# Reading a minibinder's interface with a stress-response A/B barrel protein

Our target is a stress-response A/B barrel domain-containing protein from Bacillota: MLKYIVLFKFRDPEECLPTVIEKLHGMLGKIPEILSMETGADIWHNGARSYDLALTCTFKNLEAIAVYDKHPAHEEAREYIYAHRVDGKTVVYEIL

Our starting design is an 81-residue minibinder: GPSFRELRLMFYNVLMQIRENAEATRRQRRQARRIERRMKRLARRNAKVPNSGTRRDKRLRRKAKRLGEKLAKILSKIDPF

Here is the predicted structure of the unmutated complex.
């Protein structure tokens, strides 16, 4: 089982985060490969070191992530996120 | 729905992410430049049209949205998530 984590930094987080979160959670009912999902908005606000939002998912394997990547519901969310984000970081690891 | 101005701002946010990404190929940069030229022409047409939800306004907004989608597809091959 894999843990999939993405950090997003946005140009306009106060304005876009509600829509971003709505679109991300909207994927959960449409993409069965997503075994679990959590989002969290940053509360620390530690300057340039802080990102604005974390997305955490679990997947069965890398093939499931590949299916997720191409899914229309994910593409819709990604398109909106790209239009608002400044930067992103991703890590995927095995759950021990 | 977003205005033409908002769609244009969203477009340029995606474009800048492509331009600043070291992993973007020359082909991808050239494609992005062609798409930007299309957006510039569309913006000039929009400046000539009264902005108020007319059929022409809706058509221009639809075209702007599609150009942003084309850039997002390029970015997804460079910096996917």
């Amino acid at each position: 089982m894999l843990k999939y984590i993405v950090l997003f930094k946005f140009r306009d987080p106060e304005e876009c985060l509600p829509t971003v979160i709505e679109k991300l959670h909207g994927m959960l009912g449409k993409i069965p490969e997503i075994l679990s999902m959590e989002t969290g908005a940053d509360i620390w606000h530690n300057g340039a070191r802080s990102y604005d939002l974390a997305l955490t998912c679990t997947f069965k394997n890398l093939e499931a992530i590949a299916v997720y990547d191409k899914h229309p519901a994910h593409e819709e969310a990604r398109e909106y996120i790209y239009a608002h984000r400044v930067d992103g970081k991703t890590v995927v690891y095995e759950i021990l | 729905g977003p205005s033409f101005r908002e769609l244009r701002l969203m477009f340029y946010n995606v474009l800048m992410q492509i331009r600043e990404n070291a992993e973007a190929t020359r082909r991808q940069r050239r494609q992005a430049r062609r798409i930007e030229r299309r957006m510039k022409r569309l913006a000039r047409r929009n400046a000539k049209v009264p902005n108020s939800g007319t059929r022409r306004d809706k058509r221009l907004r639809r075209k702007a949205k599609r150009l942003g989608e084309k850039l997002a597809k390029i970015l997804s091959k460079i910096d996917p998530f």

The site centres on a helical stretch of the target, including Arg78, Glu79, Tyr82 and Ala83, followed by Arg85 in a loop. Target strand residues Val6 and Phe8 add a hydrophobic surface. The binder meets this site with its first and third helices and its terminal loop.

All the structures here are predicted, and every binding outcome is computed from them rather than measured. We compare each candidate with the template, meaning the best design so far.

## 1. Met10Trp

We begin with Met10Trp, predicted to bind more loosely than the template. In the binder's first helix, Met10 rests against target Ala83. With tryptophan there is no reliable model of the complex, so we can only infer that the rigid ring fits less well than flexible methionine.

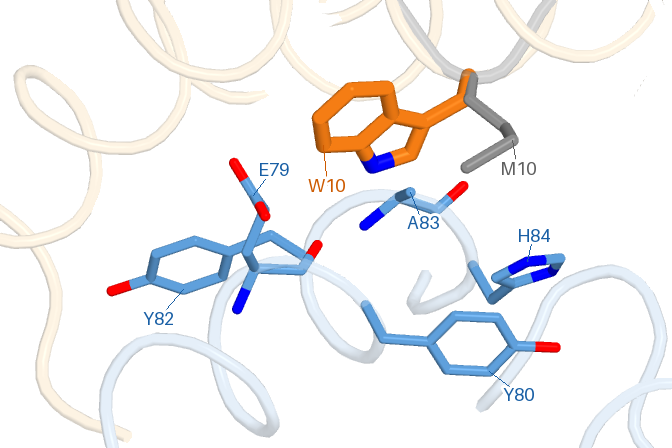
Met10Trp overlaid on the template's pose near target Tyr82 and Ala83, with the old side chain gray, the new one orange and target residues blue. Only one of the repeated predictions is pictured each time, with dashes for its possible hydrogen bonds; the text follows the consensus of the predictions, so the two can differ.

## 2. Pro80Leu

It is Pro80Leu that we evaluate next, and the predicted result is a looser binder. The binder's loop proline only grazes target Asp69 and Tyr82, yet the leucine version cannot be placed with confidence. Perhaps proline matters by restraining the loop.

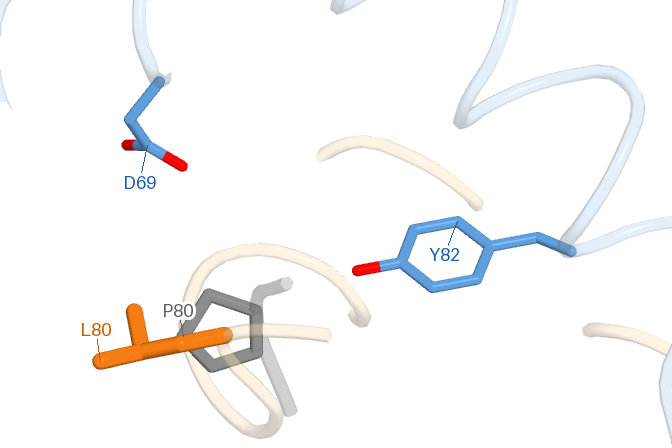
Pro80Leu overlaid on the template's pose, beside target Asp69 and Tyr82.

## 3. Met10Gln and Asn13His

With Met10Gln and Asn13His, the modelled association seems to deteriorate. Both original residues touch target Ala83, and binder Asn13 hydrogen-bonds to target Arg11 and the backbone of Tyr82, Ala83 and Arg85. That network may be disturbed, but the new arrangement is uncertain and we cannot separate the replacements.

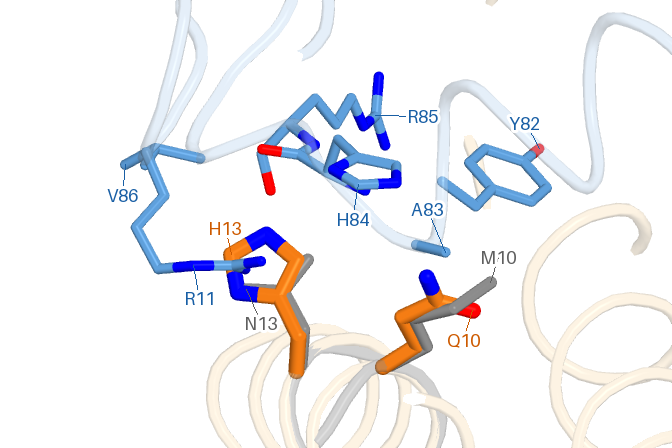
Met10Gln and Asn13His overlaid on the template's pose, near target Arg11, Ala83 and Arg85.

## 4. Asp79Ile and Pro80Lys

Consider Asp79Ile with Pro80Lys, expected to be looser than the template. In the binder's loop, Asp79 forms a salt bridge with target Arg85 and a backbone hydrogen bond to target Tyr82. Isoleucine cannot keep that bridge, though losing the proline could also matter. No dependable structure settles the question.

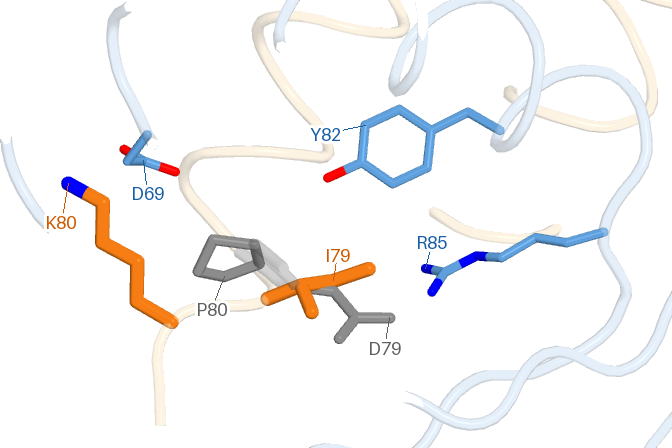
Asp79Ile and Pro80Lys overlaid on the template's pose, with target Asp69, Tyr82 and Arg85.

## 5. Glu69Lys

Now it is Glu69Lys under evaluation, and the result is a tighter binder in the prediction. Glu69, in the binder's third helix, lies against target Glu79, bringing two negative charges together. Lysine keeps the contact and presumably relieves the repulsion. This candidate becomes the template.

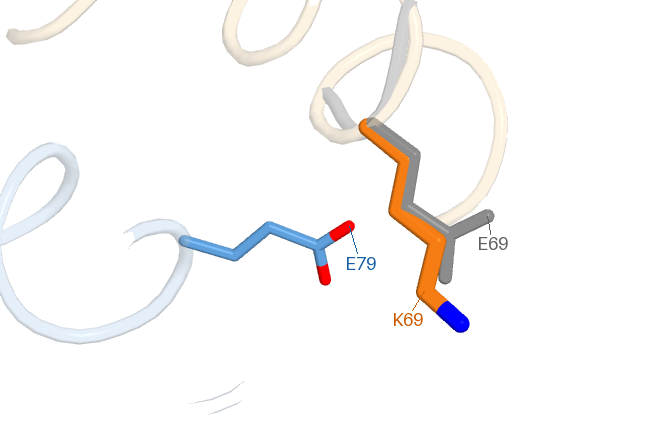
Glu69Lys beside target Glu79.

## 6. Ala72Ile

With Ala72Ile, the computed association appears to weaken. This third-helix alanine just brushes target Glu79 and Tyr82, whereas isoleucine packs against both and against Arg78. Binder Lys69 even gains a salt bridge. However, binder Ser76 and Phe81 lose their packing on target Tyr82, suggesting that the added bulk displaces more valuable contacts.

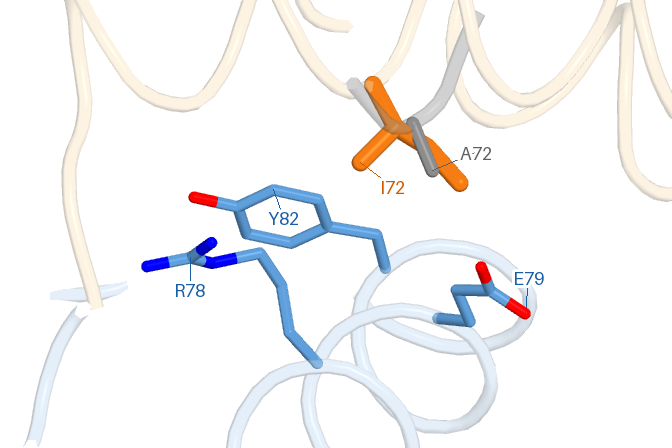
Ala72Ile with target Arg78, Glu79 and Tyr82.

## 7. Gln17Trp

Take Gln17Trp, predicted to be far looser than the template. From the binder's first helix, Gln17 hydrogen-bonds to target Arg85 and to the backbone of Tyr82 and Arg85. Tryptophan lacks the amide's ability to both donate and accept, which may explain why no convincing complex emerges.

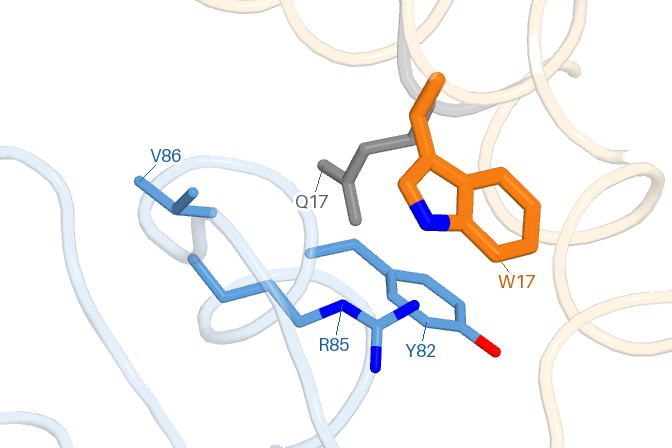
Gln17Trp overlaid on the template's pose, near target Tyr82, Arg85 and Val86.

## 8. Phe81Val

It is Phe81Val that comes next, and the modelled binder is much looser. The binder's terminal Phe81 nestles among target Val6, Phe8, Arg78, Ile81 and Tyr82, while its backbone hydrogen-bonds to target His74 and Arg78. Valine is probably too short to span that surface, although its placement is unresolved.

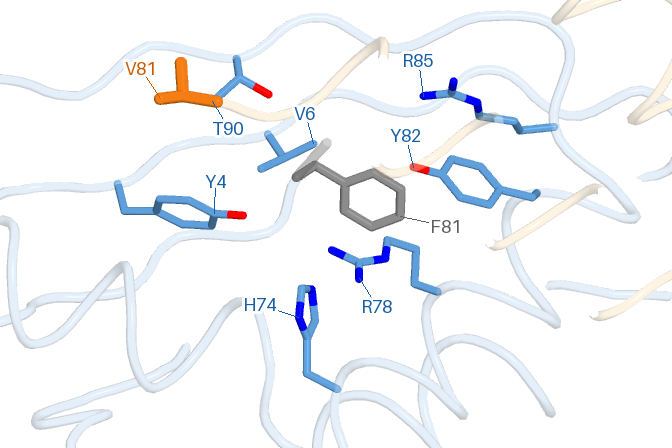
Phe81Val overlaid on the template's pose, among target Val6, His74, Arg78 and Tyr82.

## 9. Val14Leu and Phe81Tyr

With Val14Leu and Phe81Tyr, the predicted association deteriorates sharply. Leucine reshapes a first-helix contact with target Tyr82, and tyrosine brings a hydroxyl to the largely hydrophobic surroundings of binder position 81. Either could be responsible, and we have no trustworthy geometry to consult.

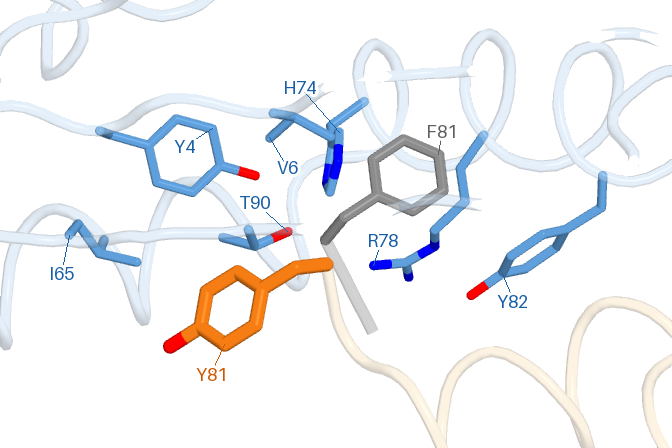
Phe81Tyr overlaid on the template's pose, near target Tyr4, Val6, Ile65 and Tyr82.

## 10. Lys73His and Leu75Ile

Consider Lys73His with Leu75Ile, expected to be far looser than the template. In the binder's third helix, Lys73 has no lasting target contact, while Leu75 leans on target Tyr82. Branching closer to the backbone might spoil that fit, but the model is uncertain and neither replacement is tested alone.

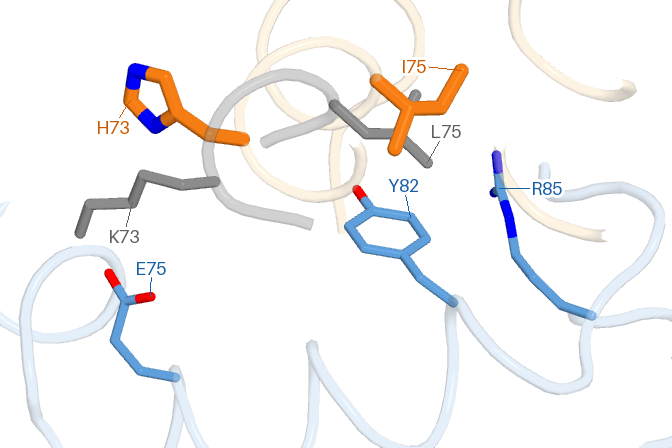
Lys73His and Leu75Ile with target Glu75, Tyr82 and Arg85.

## 11. Ser76Lys

Here it is Ser76Lys being evaluated, and the computed result is a looser binder. This third-helix serine touches target Arg78 and Tyr82. Lysine gains a salt bridge to target Asp69 but sits near the positive Arg78, and neither it nor binder Phe81 packs against target Tyr82. Those costs apparently outweigh the bridge.

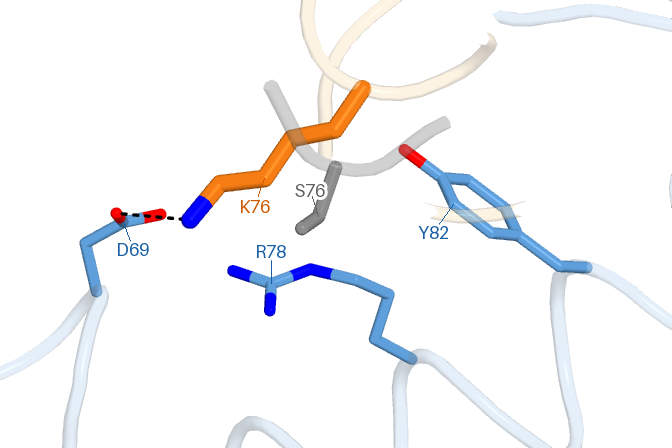
Ser76Lys with target Asp69, Arg78 and Tyr82.

## 12. Gly68Ile

With Gly68Ile, the modelled association seems to improve. Glycine makes no consistent contact, and isoleucine only skims target Glu79. Elsewhere, binder Lys69 gains a salt bridge to that glutamate, and binder Val14 reaches target Ala83. The benefit may be indirect, since replacing flexible glycine could steady the third helix. We carry Ile68 forward.

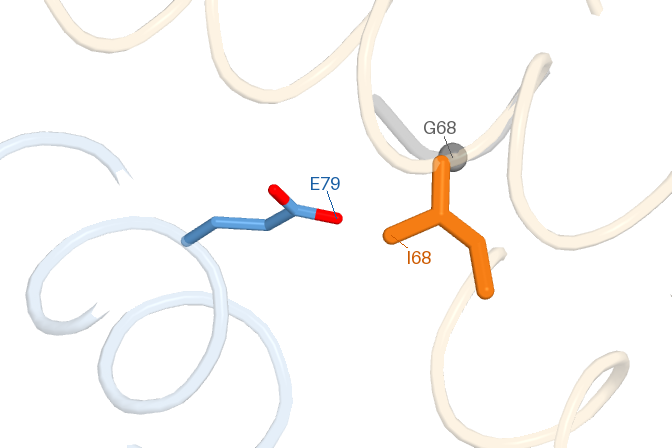
Gly68Ile beside target Glu79.

## 13. Ser76Arg

Take Ser76Arg, predicted to be much looser than the template. Like lysine, arginine bridges to target Asp69, approaches the like-charged Arg78 and gives up serine's contact with Tyr82. Binder Ala72 also loses touch with target Glu79. A long, positive side chain seems poorly suited here.

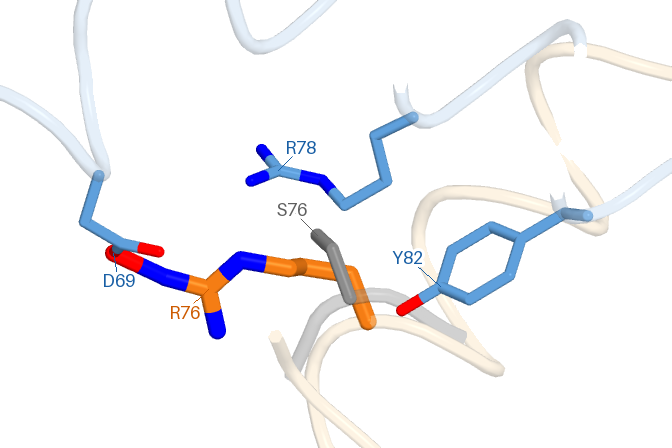
Ser76Arg among target Asp69, Arg78 and Tyr82.

## 14. Val14Ile and Met16Arg

It is Val14Ile with Met16Arg that we now evaluate, and the predicted binder is tighter. Isoleucine keeps valine's contacts with target Tyr82 and Ala83. Nearby in the first helix, methionine has no regular target partner, whereas arginine hydrogen-bonds to the backbone of target Arg85 and Val86. We cannot divide the credit, and both replacements enter the template.

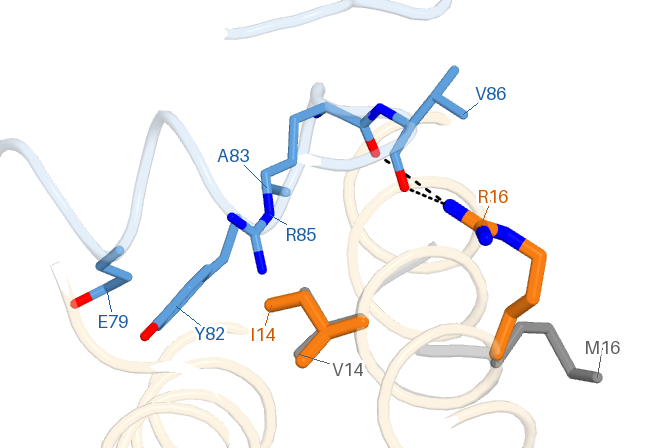
Val14Ile and Met16Arg with target Tyr82, Ala83, Arg85 and Val86.

## 15. Asn13Tyr

With Asn13Tyr, the computed association falls off steeply, leaving no well-defined complex. The binder's compact asparagine links target Arg11 and three target backbone positions. A large aromatic ring probably cannot reproduce those closely spaced hydrogen bonds.

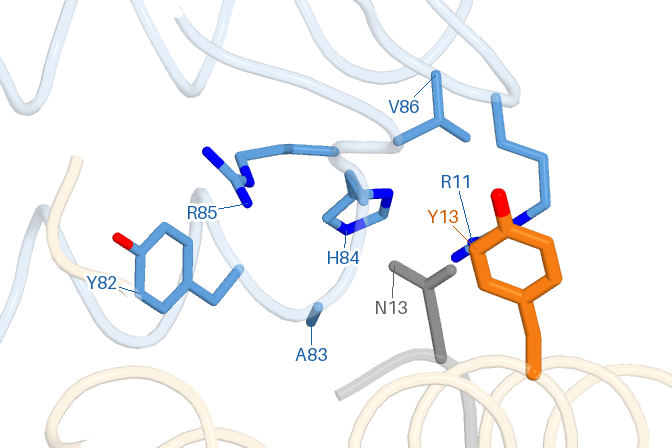
Asn13Tyr near target Arg11, Tyr82, Ala83 and Arg85.

## 16. Asn13Val and Lys69Arg

Consider Asn13Val with Lys69Arg, expected to be far looser than the template. Valine cannot make asparagine's side-chain hydrogen bonds, while arginine could in principle retain the bridge to target Glu79. The previous candidate makes us suspect binder position 13, but this pair, with its uncertain placement, cannot prove it.

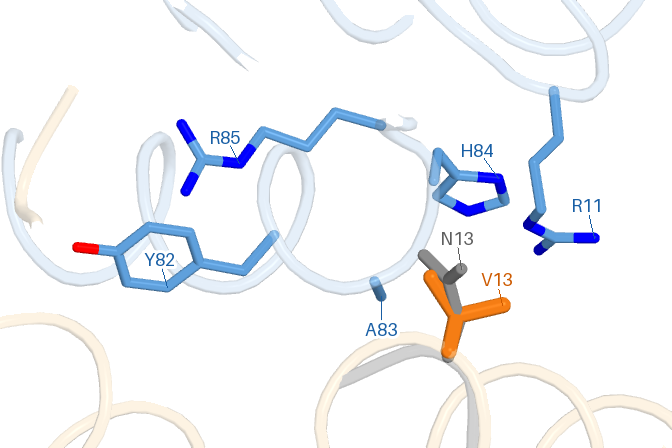
Asn13Val overlaid on the template's pose, near target Arg11, Ala83 and Arg85.

## 17. Ser76Gln

Now it is Ser76Gln under evaluation, and the modelled binder is looser. Glutamine trades serine's contact with target Tyr82 for one with Arg78, and binder Ala72 parts from target Glu79. Because glutamine is neutral, charge alone cannot explain this position; length is the likelier common problem.

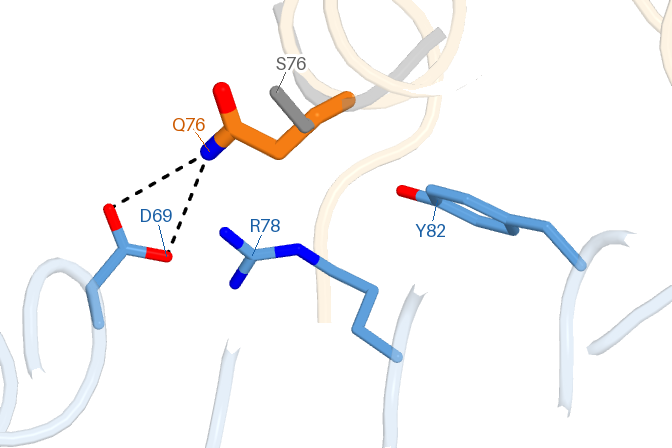
Ser76Gln beside target Asp69, Arg78 and Tyr82.

## 18. Phe81His

With Phe81His, the predicted association weakens greatly, and the binder finds no clear position. Histidine keeps a ring, but a smaller and more polar one. As with valine, we infer a poorer match to the hydrophobic surface around target Val6, Phe8 and Ile81.

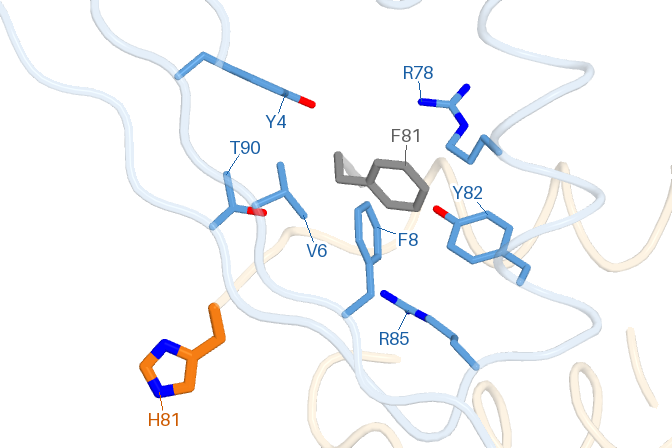
Phe81His overlaid on the template's pose, among target Val6, Phe8, Arg78 and Tyr82.

## 19. Leu75Gln

Take Leu75Gln, predicted to be looser than the template. Glutamine still touches target Tyr82, but its polar amide probably suits the ring less well than leucine does. Binder Asn13 also loses its packing against target Arg11, and binder Arg16 its hydrogen bond to target Val86.

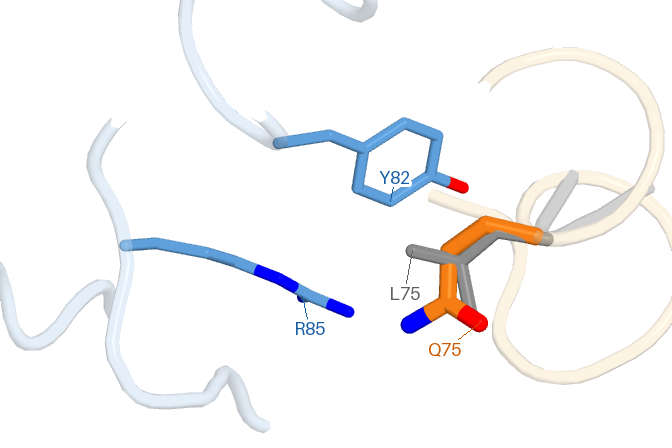
Leu75Gln with target Tyr82 and Arg85.

## What this target wants

The best design is candidate 14, which carries Val14Ile, Met16Arg, Gly68Ile and Glu69Lys. Its interface is confidently modelled, and it is predicted to bind far better than the start.

Here is its sequence: GPSFRELRLMFYNILRQIRENAEATRRQRRQARRIERRMKRLARRNAKVPNSGTRRDKRLRRKAKRLIKKLAKILSKIDPF

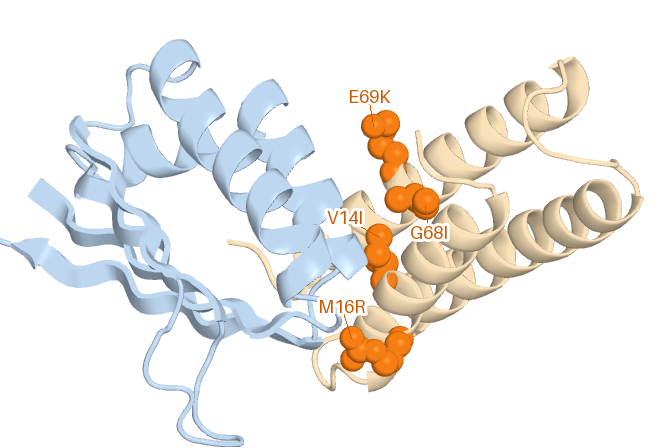
The whole final complex, with the target pale blue, the binder pale orange and side chains that differ from the start as orange spheres.

Along the binder's first helix, the predictions favor amides at positions 13 and 17, hydrogen-bonding to the target backbone from Tyr82 to Arg85. They also favor moderately sized hydrophobic residues, Met10 and Ile14, together with Arg16, although the evidence for the last two comes only as a pair.

Along the third helix, they favor isoleucine over glycine at 68, lysine at 69 opposite target Glu79, small residues at 72 and 76, and leucine at 75 against target Tyr82. In the binder's loop, they favor keeping Asp79 paired with target Arg85, followed by Pro80 and a phenylalanine that reaches the target's strands.

The predictions argue against an acid facing target Glu79, bulky rings in place of the amides, and a smaller or more polar terminal side chain. They also caution against lengthening binder residues 72 or 76, where new contacts come at the expense of existing packing around target Tyr82.